Changing a minibinder against an MSS4 homolog

The target is the guanine nucleotide exchange factor MSS4 homolog from Aculeata.

Target sequence: MSANKDINILKDQDEKNKLKVYCTFCPSKMLNAGVARLVNIEFNLPYIHRKGEGEADQQELITDYWLVEDMYTFENIGVSHTVDNVKYLACADCERGPVGWHDVSTKKSYIALSRVKHE

Starting binder sequence: NNLILAEAIRRVRMPKGGLTVEELREAFEGILERYGVDAEVRFEEDGDSVVVAVRVTDLESEEEARRQFRGSAEALREFAERLSQ

Predicted structure:
């Protein structure tokens, strides 16, 4: 899914995620509905590649994220070591990512709308 | 795509099945021990349900971390299945 241009159908009237959030590669649920808030913030997120594919250093500027203020809100999340004051977020079940990032300074987590499935 | 994970968090809501939180913890810690998982566990009581959260941190290697992550997920699944019967 290359675009979430209709982000208004993914949020409720309080800017919360209207739908559950899942990994795009496996059935793992990452967030229940109504627990994260839509925010617009610019971050260069490393590109997801399939295991064994080559372009290790490419990044994508992404601006639409589900903000999660408490790590224990996640139903399932994997977290990398700290890299340049952030930690990268991934599916803990299939270990694919990054699907988002975690700001070490603010302790807030951001899940890219374009890197997950909404159902 | 060599994302190396240092931590995983999993949360599951399940019925208490007539047990106290202390009995639930003892049962779940027994399951974790059988799976060889060293994890931080939180229980949040909610009426006749409980939310169980498990946090696993990276131990010594990628292989051990993956074993611990998989083991914690399997332990939670087994626990939830026992309580939903």
């Amino acid at each position: 899914m290359s675009a979430n241009k209709d982000i208004n159908i993914l949020k409720d009237q309080d800017e919360k995620n209207k739908l559950k959030v899942y990994c795009t590669f496996c059935p793992s649920k990452m967030l229940n509905a109504g627990v994260a808030r839509l925010v617009n913030i610019e971050f260069n997120l490393p590109y997801i590649h399939r295991k064994g594919e080559g372009e290790a250093d490419q990044q994508e500027l992404i601006t639409d994220y589900w903000l999660v203020e408490d790590m224990y809100t996640f139903e399932n999340i994997g977290v990398s070591h700290t890299v340049d004051n952030v930690k990268y977020l991934a599916c803990a079940d299939c270990e694919r990512g990054p699907v988002g990032w975690h700001d070490v300074s603010t302790k807030k987590s951001y899940i890219a709308l374009s890197r997950v499935k909404h159902e | 795509n060599n994302l190396i994970l240092a931590e995983a968090i999993r949360r599951v809501r399940m019925p208490k099945g007539g047990l106290t939180v202390e009995e639930l913890r003892e049962a779940f810690e027994g399951i974790l021990e059988r799976y060889g998982v060293d994890a931080e566990v939180r229980f949040e009581e909610d009426g006749d349900s409980v939310v169980v959260a498990v946090r696993v941190t990276d131990l010594e290697s990628e292989e051990e971390a993956r074993r611990q992550f998989r083991g914690s997920a399997e332990a939670l699944r087994e626990f939830a299945e026992r309580l939903s019967q």

All structures and outcomes here are model predictions, untested by experiment.

1. Alanine in place of Leu5 and leucine in place of Ile9: keep or toss? In the starting binder, the template for now, Leu5 lies against the target's Gly78, Val79 and Glu95, and Ile9 against its Met71 and Tyr72. Toss; predicted binding worsens. Ala5 reaches only Gly78, and Leu9 loses Met71 while keeping its backbone hydrogen bond to target Ile77. Thinner packing at either position may be responsible.

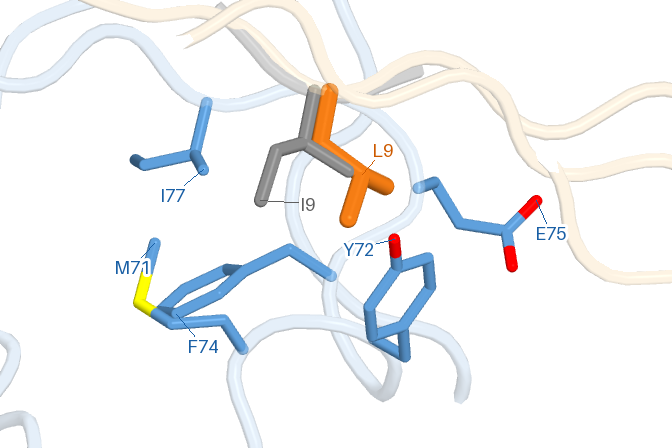
Leucine in place of Ile9, with the old side chain gray, the new one orange, and target Met71, Tyr72, Phe74, Glu75 and Ile77 blue. Here and below, any dashes link polar atoms that lie close in one sampled model; the text follows the consensus of the predictions, so the two can differ.

2. Suppose lysine stood in place of Glu7, which pairs backbones with target Val79, and alanine in place of Arg10, which bonds to target Ala92 and Asp93. Would the binder be poorer? Yes, far poorer in the prediction, with no reliable placement on the target. Losing the salt bridge to Asp93 could matter, as could reversing the charge at position 7.

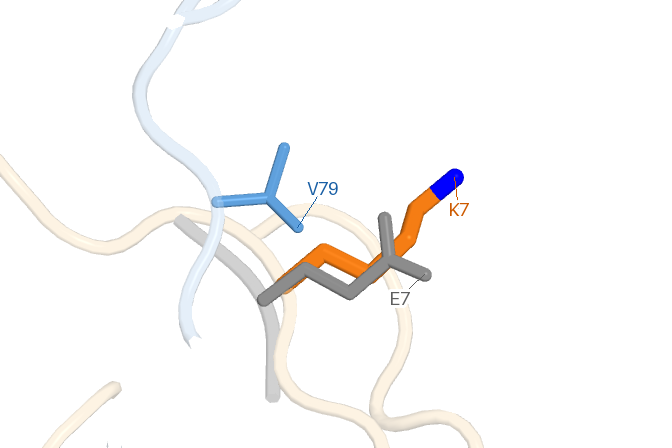
Lysine in place of Glu7, beside target Val79.

3. Is isoleucine in place of Asn1, with methionine in place of Glu40, an upgrade? Asn1 rests on target His49 and hydrogen-bonds to its backbone, while Glu40 grazes target Tyr72. No, it is a large predicted downgrade. Both changes make polar positions hydrophobic, but the modelled complex is too uncertain to show what goes wrong.

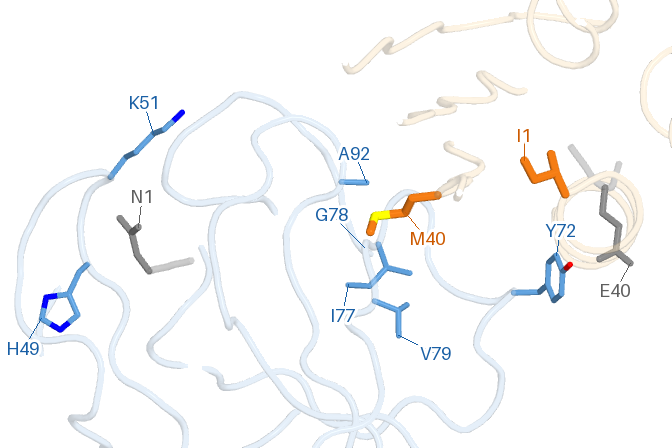
Isoleucine and methionine in place of Asn1 and Glu40, overlaid on the template's pose near target His49 and Tyr72.

4. How does leucine in place of Phe79, a second-helix residue with no lasting target contact, affect affinity? It has no discernible predicted effect, and the template stays. Leucine makes no lasting contact either, which probably explains the indifference.

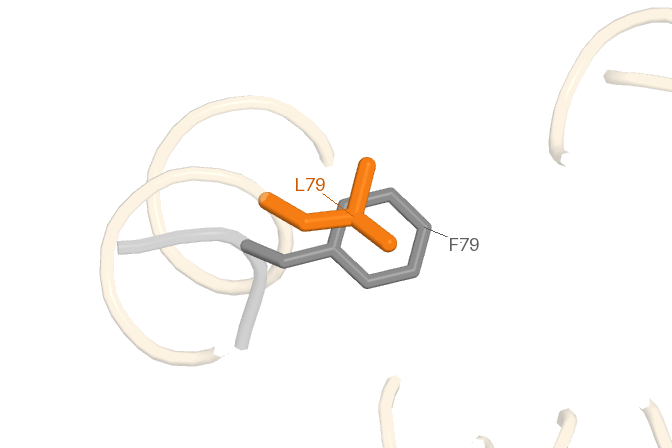
Leucine in place of Phe79, with no target residue close enough to draw.

5. Glycine in place of Ala8 and glutamate in place of Asp58: keep or toss? Ala8 brushes target Ile77, Gly78 and Ala92, while loop residue Asp58 has no regular partner. Either; predicted binding is about the same, so the template stands. Glu58 gains a hydrogen bond to target His81 and a salt bridge to Lys87. Losses elsewhere, including binder Arg66's hold on target Glu95, may offset this candidate's gains.

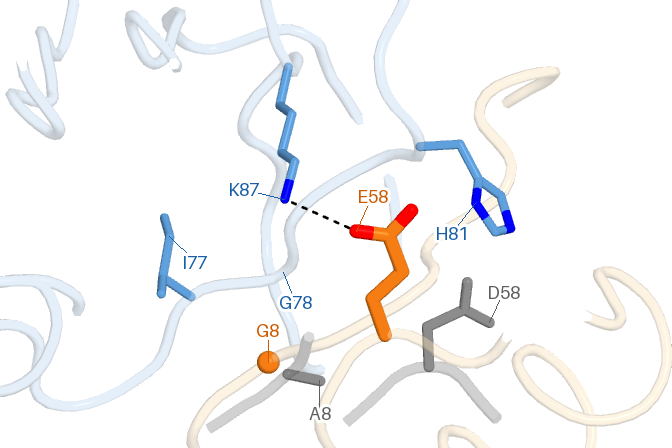
Glutamate and glycine in place of Asp58 and Ala8, with target Ile77, Gly78, His81 and Lys87.

6. Suppose glutamine stood in place of Arg55, which leans on target Tyr72 from the third strand, and arginine in place of the unengaged Asp58. Would the binder be poorer? Yes, it is predicted to be poorer. Gln55 only skims Tyr72, and Arg58 hardly reaches target His81. Less cover for the tyrosine ring is a plausible cause, though the two changes cannot be separated.

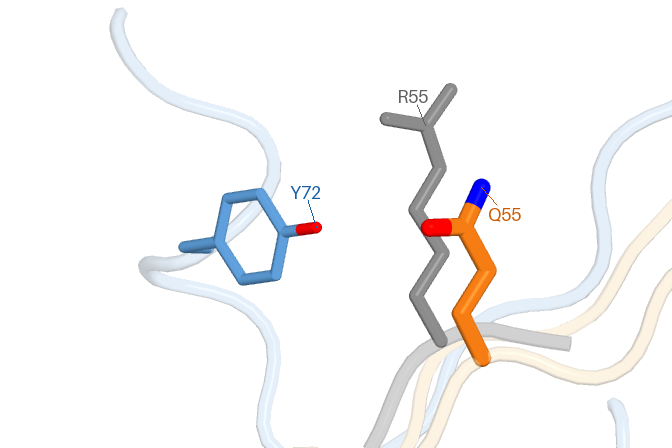
Glutamine in place of Arg55, beside target Tyr72.

7. Is serine in place of Ala53, another third-strand residue against target Tyr72, an upgrade? No, more of a sidegrade in the model, and it is not carried forward. Serine keeps the contact, suggesting that either small side chain fits there.

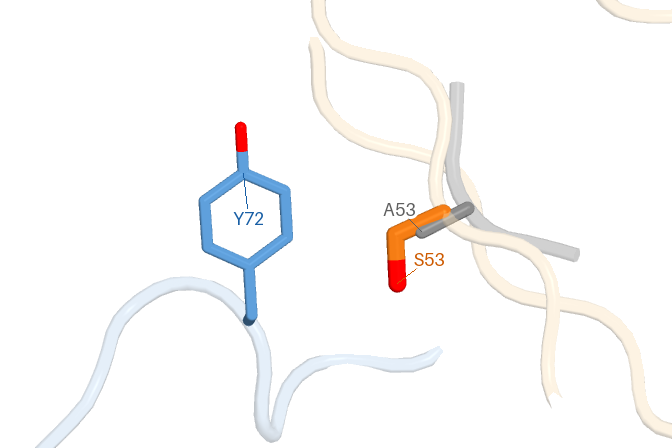
Serine in place of Ala53, beside target Tyr72.

8. What do glutamines in place of Asn1 and Arg11 do to affinity? Asn1 holds target His49, while Arg11, on the first strand, contacts target Tyr72 and forms a salt bridge with Glu75. Computed affinity hardly moves, and neither change is kept. Gln1 lets go of His49. Gln11 loses the salt bridge but hydrogen-bonds to the target backbone at Tyr72, Thr73 and Glu75, which may compensate.

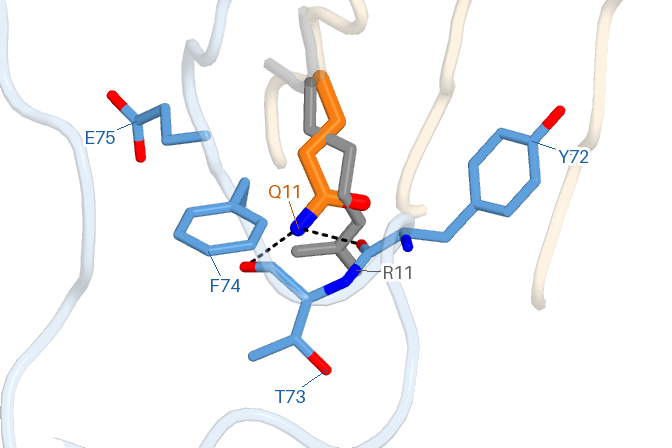
Glutamine in place of Arg11, with target Tyr72, Thr73, Phe74 and Glu75.

9. Glutamine in place of Asn1 alone, the partner of target His49: keep or toss? Either; predicted binding is unaffected, and the template retains asparagine. Gln1 touches His49 without the hydrogen bond, so that bond appears dispensable.

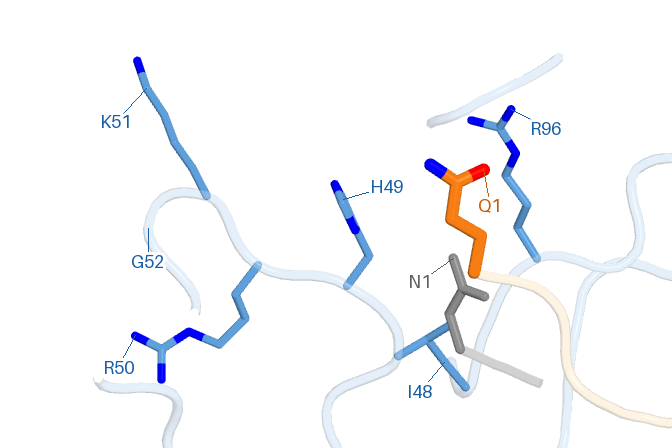
Glutamine in place of Asn1, near target Ile48, His49 and Arg50.

10. Suppose histidine stood in place of Arg11, which grips target Tyr72 and Glu75. Would the binder be poorer? Yes, its predicted binding is weaker. His11 keeps the backbone pairing with Glu75 and bonds to the backbone of target Phe74, but loses Tyr72 and the salt bridge. Since glutamine manages without that bridge, the likelier problem is that a short, rigid ring cannot reach the Tyr72 backbone.

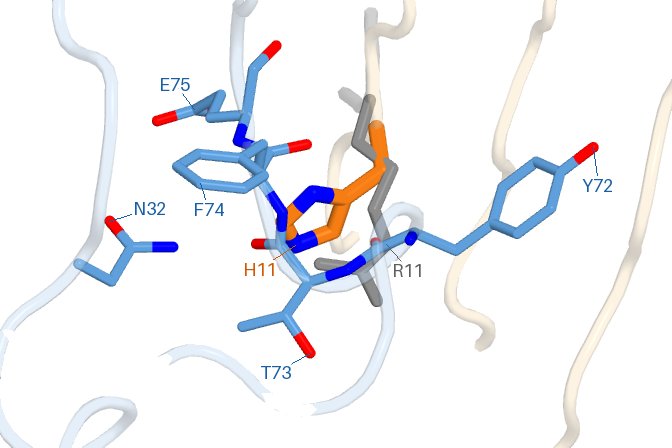
Histidine in place of Arg11, with target Tyr72, Phe74 and Glu75.

11. Is leucine in place of Ala8, with tyrosine in place of Glu40, an upgrade? Ala8 lightly touches target Ile77, Gly78 and Ala92, as Glu40 does Tyr72. No, it is a steep predicted downgrade, with no dependable bound arrangement. Either larger side chain might crowd the interface, but there are no contacts to confirm it.

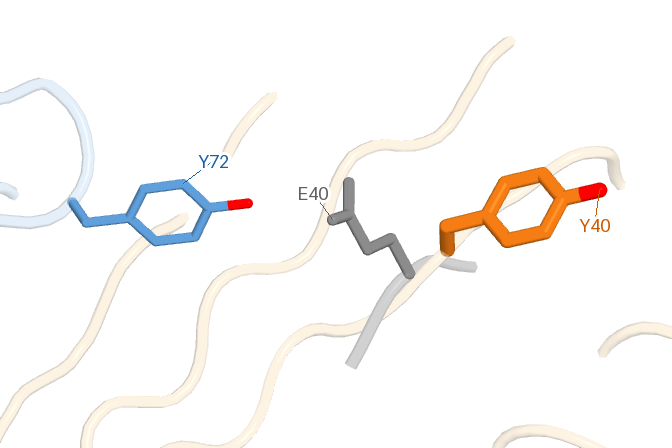
Tyrosine in place of Glu40, overlaid on the template's pose beside target Tyr72.

12. How does affinity respond to isoleucine in place of Ala8, which only just meets target Ile77, Gly78 and Ala92? Predicted affinity increases, and this candidate becomes the template. Ile8 sits firmly against Ala92. Isoleucine branches close to the backbone and favors strands, so it may fill space while steadying the first strand. The earlier leucine differs in shape and came with a second change.

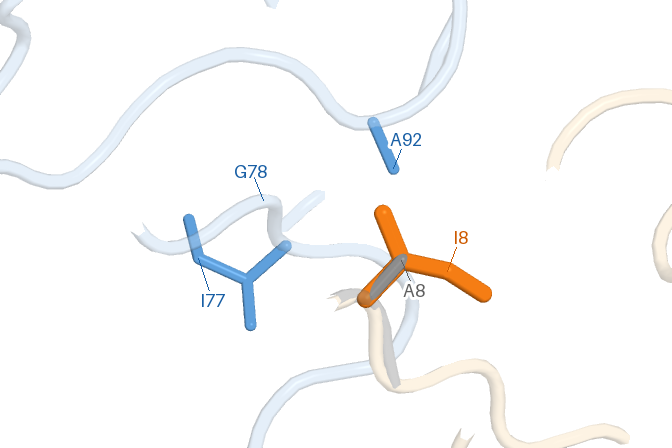
Isoleucine in place of Ala8, with target Ile77, Gly78 and Ala92.

13. Asparagine in place of Arg42 and isoleucine in place of Arg66: keep or toss? Arg42 lies on target Tyr72, and Arg66 forms a salt bridge with target Glu95. Toss; predicted binding worsens sharply, and the candidate cannot be placed with confidence. Candidate 5 loses the same bridge without net harm, which casts some suspicion on position 42, but neither change is isolated.

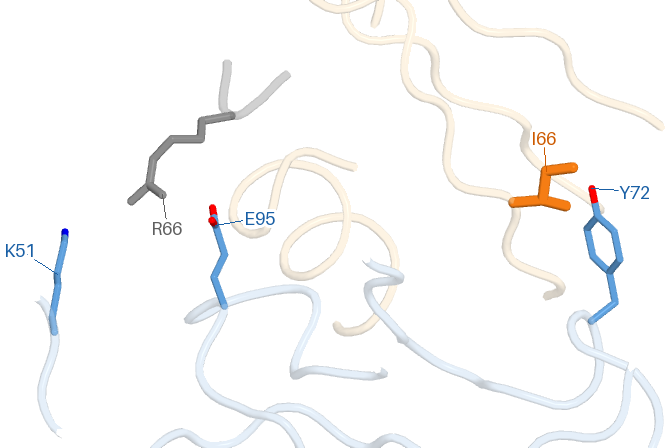
Isoleucine in place of Arg66, overlaid on the template's pose with target Lys51, Tyr72 and Glu95.

14. Suppose leucine stood in place of Val12, a first-strand residue with no persistent target contact. Would the binder be poorer? Yes, much poorer by prediction, with no trustworthy complex. Contacts do not explain this; leucine may disturb the strand or the binder's own packing.

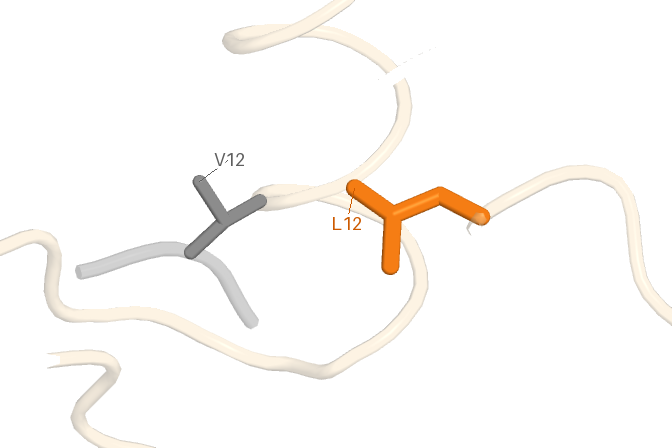
Leucine in place of Val12, overlaid on the template's pose with no target residue nearby.

15. Is serine in place of Asn1, with valine in place of Leu5, an upgrade? In this template Asn1 meets target Ile48, His49 and Arg50, and Leu5 spans target Gly78, Val79 and Glu95. No, it is a predicted downgrade. Ser1 makes just a backbone hydrogen bond to His49, Val5 reaches only Gly78, and binder Ile8 slips off target Ala92. As in candidate 1, shortening position 5 may contribute.

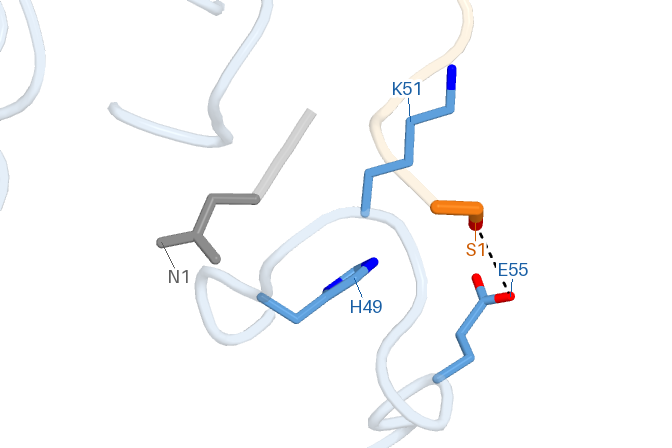
Serine in place of Asn1, with target His49, Lys51 and Glu55.

16. What do valine in place of Ile4 and serine in place of Phe69 do to affinity? Loop residue Ile4 grazes target Ser80 and His81, while Phe69, on the second helix, has no stable target contact. Predicted affinity increases greatly, and both changes join the template. Val4 grazes the same residues, whereas Ser69 hydrogen-bonds to the backbone of target Ala92. Binder Glu7 gains a salt bridge to target Lys87 and Ile9 settles against target Ile77, though some packing is lost, including Ile8 on Ala92. A small polar residue at 69 may let the binder seat better, but valine's share is unknown.

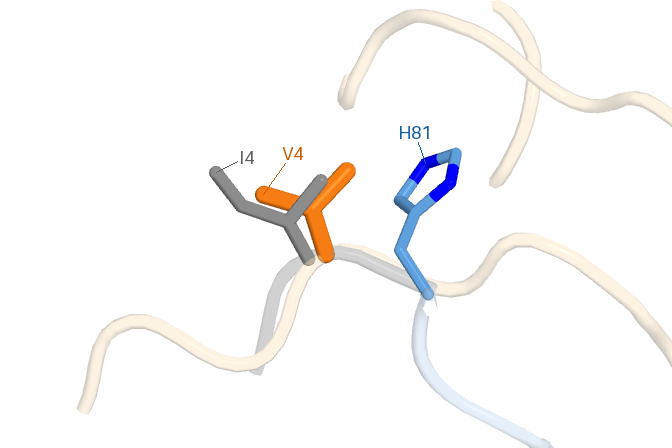
Valine in place of Ile4, beside target His81.

The best design overall carries Val4, Ile8 and Ser69 and is predicted to bind far better than the start: NNLVLAEIIRRVRMPKGGLTVEELREAFEGILERYGVDAEVRFEEDGDSVVVAVRVTDLESEEEARRQSRGSAEALREFAERLSQ

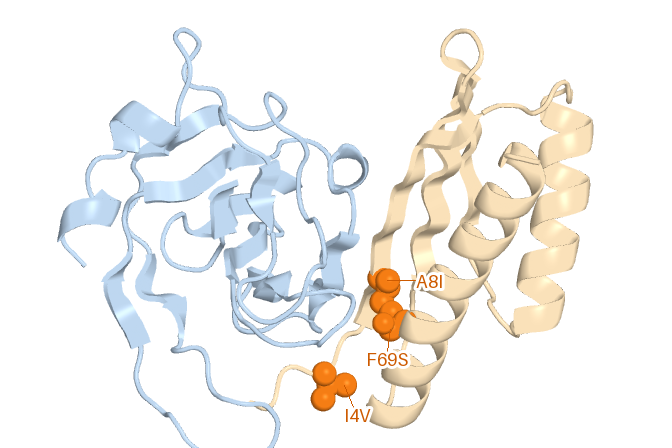
The final complex, with the target pale blue, the binder pale orange and the changed side chains as orange spheres.

What does this target want from a binder? The predictions favor a strand, binder positions 6 to 11, whose backbone pairs with target Val79, Ile77 and Glu75. Along it they favor isoleucine at 8 and 9, glutamate at 7 facing target Lys87, arginine at 10 facing target Asp93, and a flexible hydrogen-bond donor, arginine or glutamine, at 11. Around target Tyr72, they favor keeping the binder's long Arg42 and Arg55 with a small residue at 53. Serine at 69 and valine at 4 are favored as a pair.

The predictions disfavor histidine at 11 and leucine at 12. Shortening Leu5, trimming the arginines around Tyr72, putting a large hydrophobic residue at 40 and altering the charges at 7 and 10 also look risky, although that evidence comes only from paired changes.